Scientist: The target is the S-layer homology domain-containing protein from Paenibacillus.
Target sequence: MLVRAFDLRDDGTPLNWNDVKETDWHYTVIAAAKQAGLVQGTGKDRFEPNRPITRQEMAVMAAKALGAFTSTPAAANAESVLVRFKDREAIASYAAKAVAMLAQAGIVKGTGSGLFYPKGEGNRAQAAVIDWNIVQKKE
Starting binder sequence: MSREKFSRRERRALLAVVNEAGAELRRQMRESGRALSDSETEAVVRRIWEKHAPFVPPEYLAGYIEANEAFVAFLSGQ

This is the structural model for those sequences.
Amino acid sequence: MLVRAFDLRDDGTPLNWNDVKETDWHYTVIAAAKQAGLVQGTGKDRFEPNRPITRQEMAVMAAKALGAFTSTPAAANAESVLVRFKDREAIASYAAKAVAMLAQAGIVKGTGSGLFYPKGEGNRAQAAVIDWNIVQKKE
Amino acid sequence: MSREKFSRRERRALLAVVNEAGAELRRQMRESGRALSDSETEAVVRRIWEKHAPFVPPEYLAGYIEANEAFVAFLSGQ
Repeated sequence: MLVRAFDLRDDGTPLNWNDVKETDWHYTVIAAAKQAGLVQGTGKDRFEPNRPITRQEMAVMAAKALGAFTSTPAAANAESVLVRFKDREAIASYAAKAVAMLAQAGIVKGTGSGLFYPKGEGNRAQAAVIDWNIVQKKE
Repeated sequence: MSREKFSRRERRALLAVVNEAGAELRRQMRESGRALSDSETEAVVRRIWEKHAPFVPPEYLAGYIEANEAFVAFLSGQ
């Protein structure tokens, strides 16, 4: 509901992140995500679109977006949900509730080997695409 | 005298690619019960790009392909 209701504003207002250029492939999705409140800068007018982040950091961003923009419930017992992942002890304590929320909702699945892979890498621009996609409802 | 900045129409087309590709990738993974390969993901993104954004320079397509591969990996744990 909420995310599908907003439109990308084309009023000439700059994104106000000086490291996200209008000519970059990720500009449009990062602008949409900022307008929706799904992503935040890193301070000093920067977003750091190419900065590496881990899969568990992406999970924290995704869980925050889902909590703010959908009716996805928090896991009542994160530890019990995380038992499904053989590498659950590698999941940092700061990410445990987020990973559990996403797993309980069926948004992230373990691999065929049962791994979450908390230190897998992407970048912040990809995280913006991920957050944008997971809060959308396509019916 | 053109510049490589996107018009309002081009930005809407690129968002349509993001939205439709994400939905289609989710649908295919749900129906198959497995993660899509990188080549399957690329095929989906290219098809949707041609539908909504054929007028946008193809240099930007590689970024969208990589982002959607990251999305598939995020959902599937790979």
Every structure and binding outcome we discuss is the output of a structure prediction model, not a laboratory measurement. The starting binder is the first parent. Trial 1 is L75→G, near the end of the binder's third helix. What happens?

Colleague: It is predicted to weaken binding by a wide margin, so the parent stays. In the parent, the L75 side chain lies against the target's I107, while its backbone hydrogen-bonds with the backbone of the target's K109. Glycine keeps the backbone bond but has no side chain to cover I107. A few new contacts appear elsewhere, including one from the binder's R26 to the target's N133, but they don't make up the difference. The likely reason is the lost greasy contact.

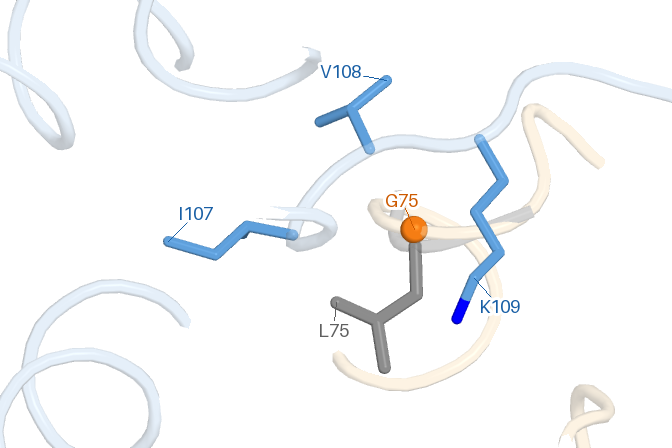
L75→G on the binder, with the old side chain gray, the new one orange and the target's I107, V108 and K109 blue. These views use one predicted model apiece and draw its polar contacts as dashes; the text counts only contacts that most of the models share.

Scientist: Trial 2 makes two swaps in the same parent: R11→T in the first helix and Q78→D at the very last residue. How does the pair do?

Colleague: It underperforms in silico, and the parent is kept. R11 forms a salt bridge with the target's D10. Threonine carries no charge, so that bridge goes, and the new side chain rests on the target's T28 instead. At the chain end, Q78 has only a faint contact with the target's T111, and D78 adds an equally faint one with Y117. Losing the charge pair is the more visible change, but with both swaps made together the blame can't be assigned.

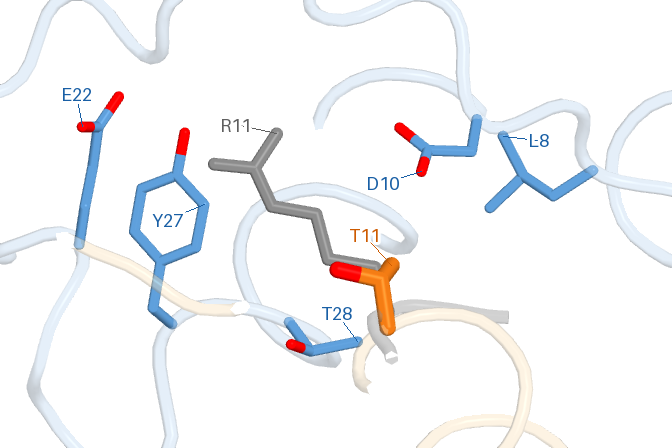
R11→T on the binder, with the target's L8, D10, E22, Y27 and T28.

Scientist: Trial 3 is Y64→Q, in the middle of the third helix. Glutamine can still hydrogen-bond. Is that enough?

Colleague: No, it comes out far behind in the prediction, and the parent is unchanged. Y64 does two jobs: its side chain hydrogen-bonds to the backbone of the target's W25, and its ring lies against W25 itself. Q64 keeps only a glancing contact with that residue. The probable cause is the loss of an aromatic surface beside a large aromatic partner.

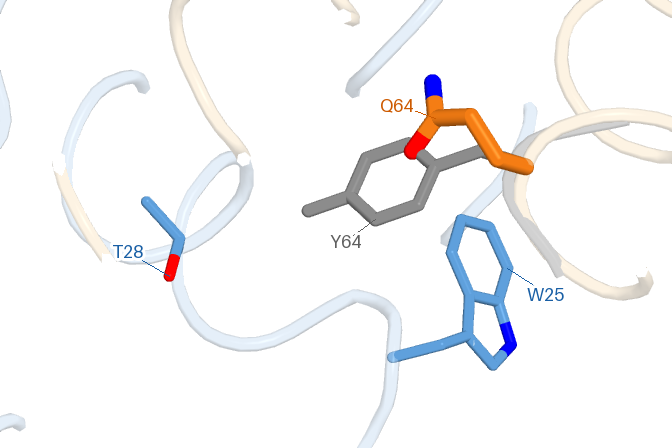
Y64→Q on the binder, with the target's W25 and T28.

Scientist: Trial 4 is V18→S, in the first helix. The side chain gets a little smaller and becomes polar. What does that do?

Colleague: It is predicted to impair binding severely, so V18 stays in the parent. The contacts alone don't explain this. Both valine and serine brush lightly against the same four target residues: V29, V129, W132 and N133. Three of those are greasy, so a polar hydroxyl is probably a poor match for the patch.

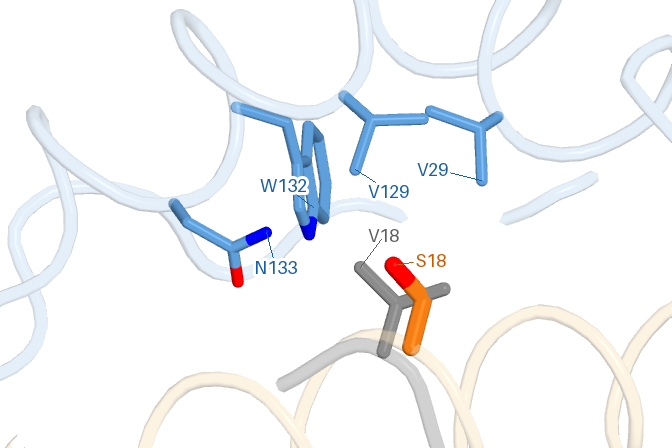
V18→S on the binder, with the target's V29, V129, W132 and N133.

Scientist: Trial 5 pairs R8→H, in the first helix, with the Y64→Q swap from trial 3. What is the result?

Colleague: The double swap is predicted to weaken binding greatly, and the parent holds. R8 rests on the target's D10, whereas H8 has no lasting contact with the target. Q64 again leaves W25 nearly uncovered. The binder's L15 also loses its contact with the target's T28, and F74 loses one with A62. Since Y64→Q alone already causes a large drop, this trial can't tell us what R8→H contributes.

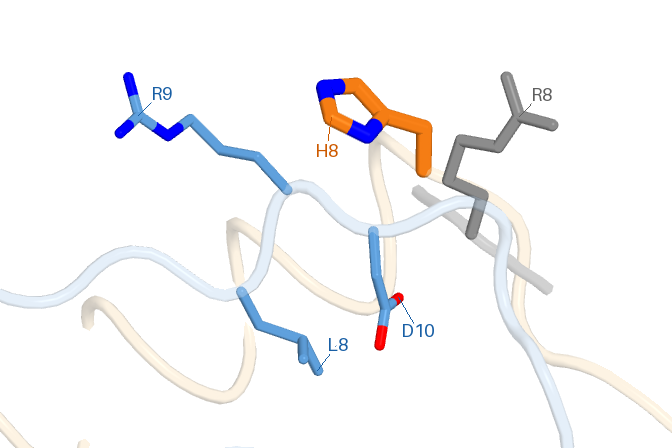
R8→H on the binder, with the target's L8, R9 and D10.

Scientist: Trial 6 is A23→V, further along the first helix, where the alanine has no steady contact with the target. Does a bulkier side chain help?

Colleague: It comes out behind in the prediction, so A23 stays. The contacts would suggest otherwise: V23 now reaches the target's K138, and the binder's F74 gains a contact with I134. Nothing is listed as lost, so the contacts leave the result unexplained. It is a useful warning that an added contact need not mean a better predicted binder.

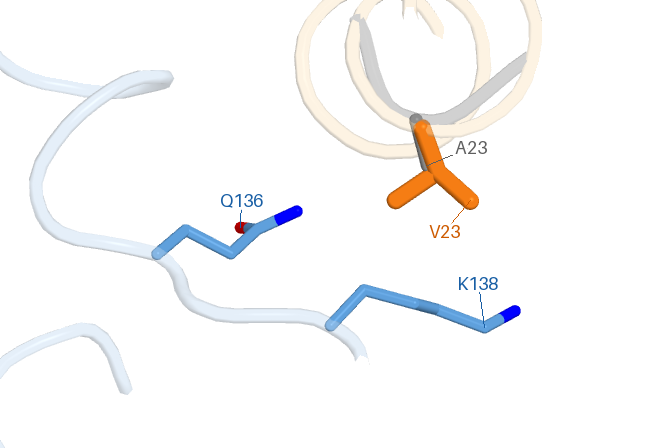
A23→V on the binder, with the target's Q136 and K138.

Scientist: Trial 7 changes two residues of the third helix, Y60→T and E66→Y. One aromatic goes and another arrives. How does that balance?

Colleague: Badly: the pair is predicted to impair binding by a wide margin, and the parent stays. In the parent, the Y60 side chain hydrogen-bonds to the backbone of the target's T23 and covers T23, D24 and W25, while E66 only grazes Q126. The variant's placement on the target is too uncertain for its new contacts to be read. Losing the tyrosine at 60 is a reasonable suspect, but the two swaps aren't separated here.

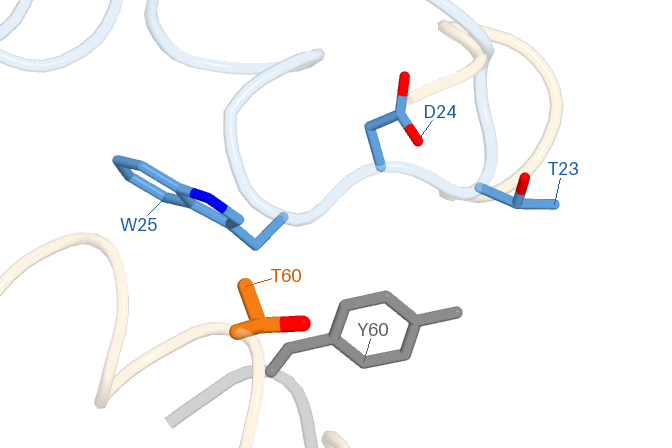
Y60→T on the binder, laid onto the earlier design's pose, with the target's T23, D24 and W25.

Scientist: Trial 8 puts two neighboring swaps into the first helix, V18→I and N19→T. Position 18 was sensitive to serine. What about these?

Colleague: Together they are predicted to strengthen binding, and both are carried forward into a new parent. V18 made only light contacts, but I18 sits firmly against the target's V29 and V129, and its backbone hydrogen-bonds to N133. T19 keeps the hydrogen bond that N19 made to the target's W132. L15 loses its contact with T28, which evidently costs less than the pair gains. The larger greasy side chain at 18 may help, but this trial can't divide the credit.

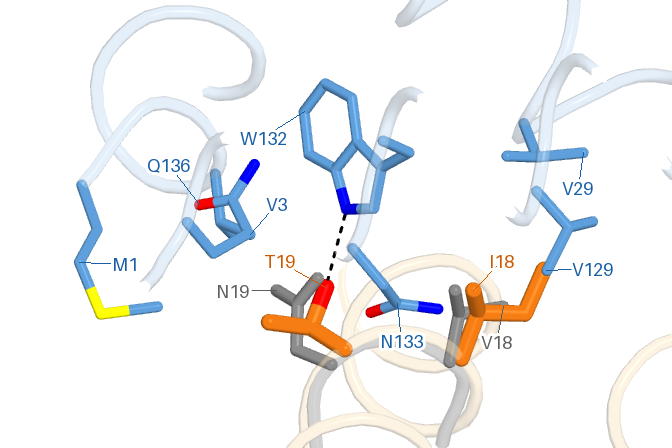
V18→I and N19→T on the binder, with the target's M1, V3, V29, V129, W132, N133 and Q136.

Scientist: From that parent, trial 9 is G77→P, in the tail after the third helix. What does proline do there?

Colleague: It outperforms the parent in silico, so P77 joins I18 and T19 in the new one. G77 only skims the target's R55, K109 and T111. P77 lies properly against all three and against G110 as well. The simplest reading is that proline offers a surface where glycine has none.

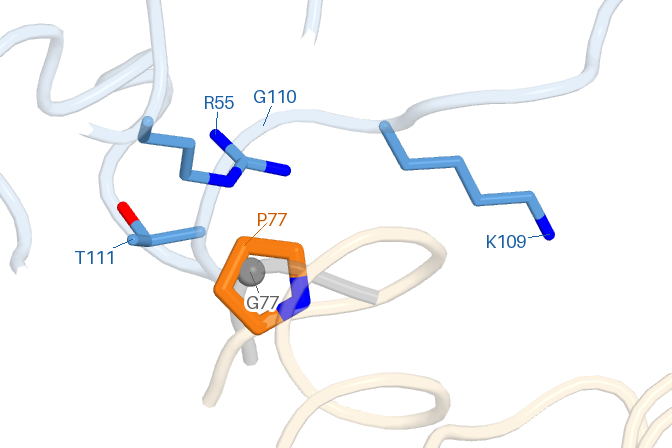
G77→P on the binder, with the target's R55, K109, G110 and T111.

Scientist: Trial 10 is right next door: S76→N, a larger polar residue. Any effect?

Colleague: Binding is predicted to be about unchanged, and S76 is kept. Serine has a slight contact with the target's K109, and asparagine adds only a slight one with G110. Swapping one polar side chain for another at a lightly used spot gives little reason to expect a shift.

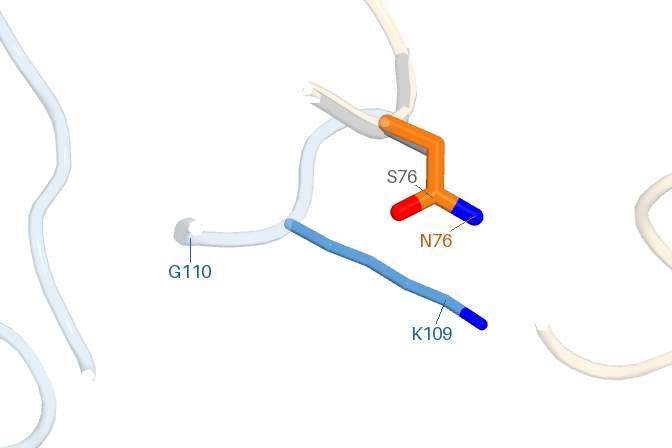
S76→N on the binder, with the target's K109 and G110.

Scientist: Trial 11 is I18→V, which restores the original residue at 18 while T19 and P77 stay. Does that undo anything?

Colleague: Hardly: it comes out level with the parent, and I18 stays. Either residue rests against the target's V129 and makes the same backbone hydrogen bond to N133. Both are greasy and similar in size, which fits the tie. It also suggests that isoleucine was not the main source of the gain in trial 8, though P77 has been added since, so that remains an inference.

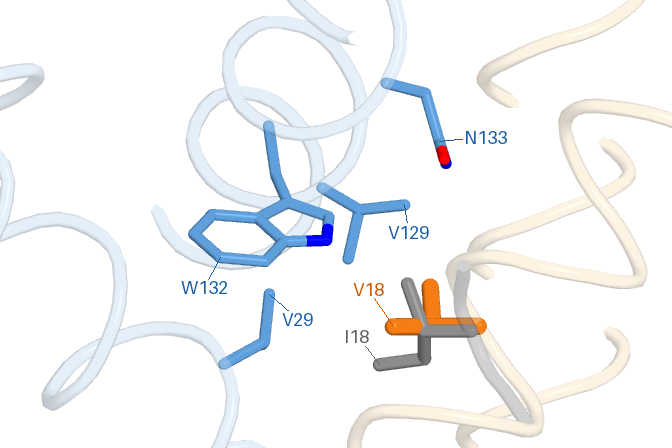
I18→V on the binder, with the target's V29, V129, W132 and N133.

Scientist: Trial 12 is F6→L, in the loop before the first helix. It trades a ring for a smaller greasy side chain. Which way does it go?

Colleague: It is predicted to improve binding, and L6 enters the parent beside I18, T19 and P77. F6 touches the target's E22 and T28 only lightly. With L6, the binder's backbone at that position hydrogen-bonds to E22. Nearby, R11 comes to rest on T28, and Y64 gains a hydrogen bond to T28. The smaller side chain may let this region settle closer, though that is a guess from the contacts.

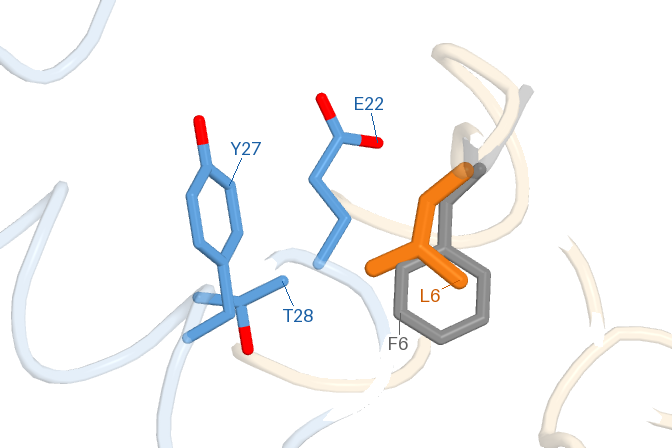
F6→L on the binder, with the target's E22, Y27 and T28.

Scientist: Trial 13 is R26→E, late in the first helix, a full reversal of charge. What does the prediction say?

Colleague: There is no real change, so R26 stays. The R26 side chain hydrogen-bonds to the backbone of the target's N133, but it also sits near K138, another positive charge. E26 only grazes N133, and I18 loses its backbone bond to the same residue. Easing the clash of like charges may offset those losses.

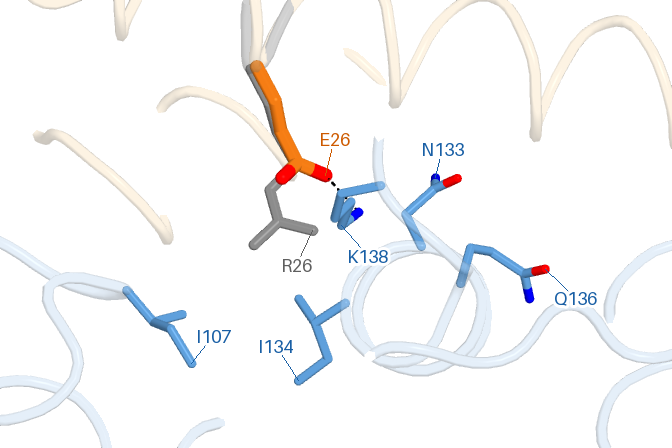
R26→E on the binder, with the target's I107, N133, I134, Q136 and K138.

Scientist: Trial 14 is Y60→E, this time with no other swap. What happens at 60 now?

Colleague: It comes out far behind in the prediction, and Y60 stays. In the current parent, the Y60 side chain hydrogen-bonds to the backbone of the target's E22 and covers T23, D24 and W25. The variant again has no placement reliable enough to read. Glutamate gives up the ring and brings a negative charge close to the target's own acids, E22 and D24, which probably hurts.

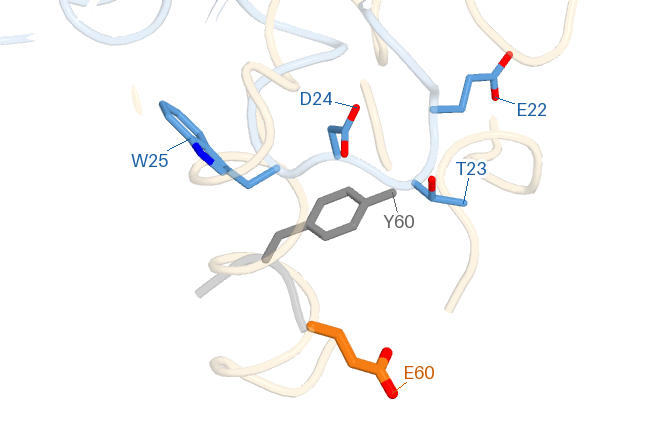
Y60→E on the binder, laid onto the earlier design's pose, with the target's E22, T23, D24 and W25.

Scientist: Trial 15 is E4→K, in the opening loop. E4 is near the target's E22, so the swap turns like charges into opposite ones. Does it matter?

Colleague: Not noticeably; the prediction puts it even with the parent, which keeps E4. Glutamate has a marginal contact with E22, and lysine has marginal ones with E22 and T23. The contact is probably too slight for the charge to count for much.

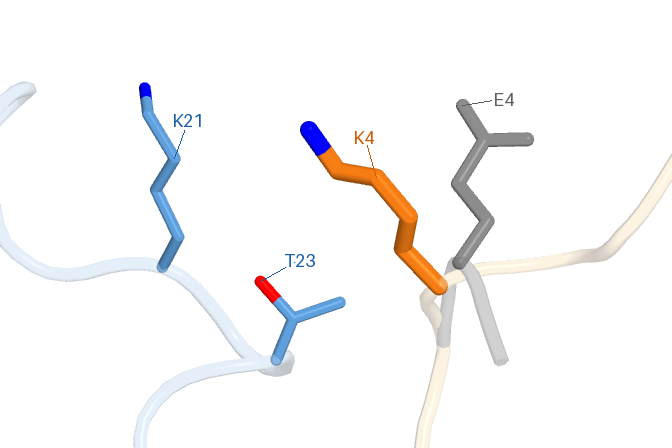
E4→K on the binder, with the target's K21 and T23.

Scientist: Trial 16 combines R26→Q with Y64→L. Position 64 now gets a greasy residue instead of a polar one. Is that better tolerated?

Colleague: The pair is predicted to weaken binding, so neither swap is kept. L64 only grazes the target's W25 and lacks tyrosine's hydrogen bond to T28. Q26 has just a slight contact with N133. The backbone bonds from L6 to E22 and from I18 to N133 also disappear, despite some new contacts with V29. Since R26→E alone made little difference, the loss of the tyrosine is the likelier cause, but the trial doesn't isolate it.

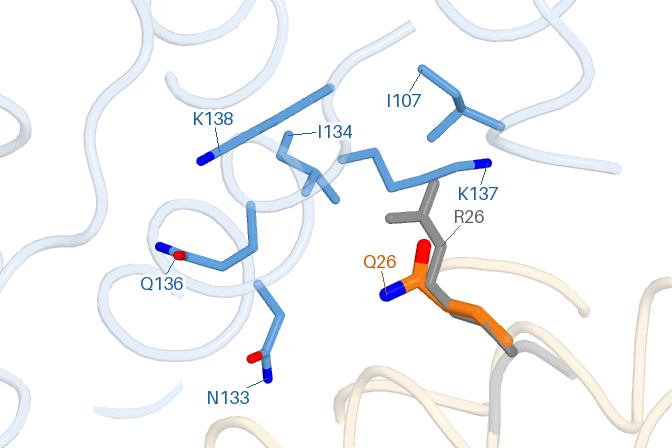
R26→Q on the binder, with the target's I107, N133, I134, Q136, K137 and K138.

Scientist: Trial 17 is R3→I, in the opening loop, together with L15→A in the first helix. What do they do?

Colleague: They underperform the parent in silico, and both are dropped. L15 lies against the target's A32 and W132, while the shorter A15 reaches only L8. Position 3 has a faint contact with T23 before and after. I18 also shifts, leaving V129 and losing its backbone bond to N133. The lost bulk at 15 is the plainer explanation, with the caveat that R3→I came along.

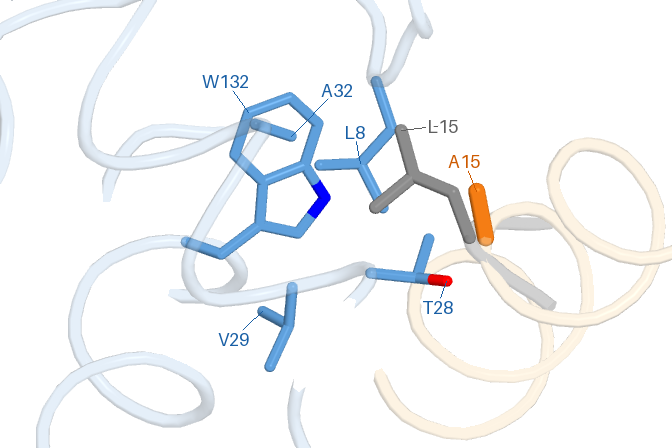
L15→A on the binder, with the target's L8, T28, V29, A32 and W132.

Scientist: Trial 18 is R8→L, alone. It removes the positive charge facing the target's D10. What is the outcome?

Colleague: It lands about level with the parent, and R8 is retained. R8 rests on D10 and forms a salt bridge with it, and L8 gives that up for a contact with D11. Meanwhile the R11 side chain picks up hydrogen bonds to the backbones of the target's G12 and T13, while contacts with T28 are lost. Those gains may balance the losses.

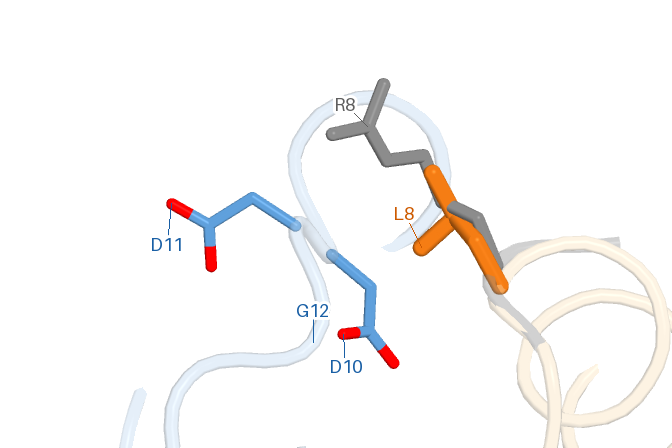
R8→L on the binder, with the target's D10, D11 and G12.

Scientist: So which design finishes on top, and what separates it from the start?

Colleague: The parent from trial 12 does. It carries F6→L, V18→I, N19→T and G77→P, and is predicted to bind far better than the start.
Final binder sequence: MSREKLSRRERRALLAVITEAGAELRRQMRESGRALSDSETEAVVRRIWEKHAPFVPPEYLAGYIEANEAFVAFLSPQ

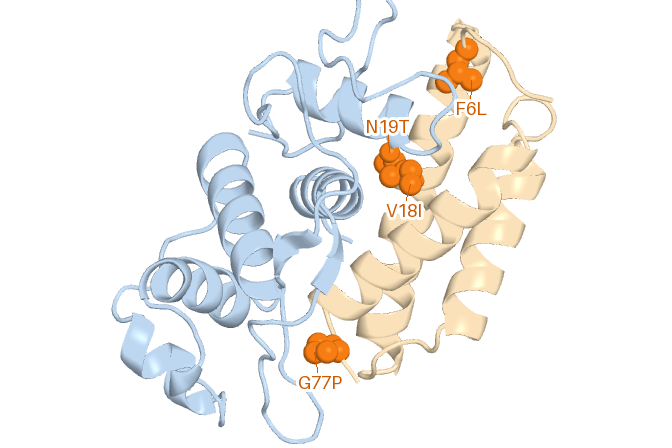
The whole final complex, with the target pale blue, the binder pale orange and the side chains that differ from the start shown as orange spheres.

Scientist: What does this target want from a binder, then?

Colleague: Above all, the predictions favor tyrosines at 60 and 64, covering the target's stretch from E22 to W25. Y60→E and Y64→Q each failed badly alone, and the paired trials that removed either tyrosine also lost ground. At 60, an acid looks especially unwise beside E22 and D24.

The second need is greasy side chains against greasy patches. Leucine at 75 covers I107, and glycine there is costly. Position 18 accepts valine or isoleucine equally well, but not serine. Leucine at 15 looks better than alanine, though that swap was tested only alongside R3→I. F71 and F74 also face greasy target residues, including I130, and seem worth keeping, but neither was tested.

At the edges, leucine is favored over phenylalanine at 6, and proline over glycine at 77. Threonine at 19 is a good choice on present evidence, having arrived together with I18.

Charge matters less evenly. R11 pairs with D10, and its loss coincided with weaker predicted binding, but Q78 changed too. R8 faces the same acid, yet leucine does as well there. Positions 4, 26 and 76 tolerated their single swaps, so they offer room to adjust other properties. At 23, the predictions favor leaving the small alanine alone, even though valine finds an extra contact.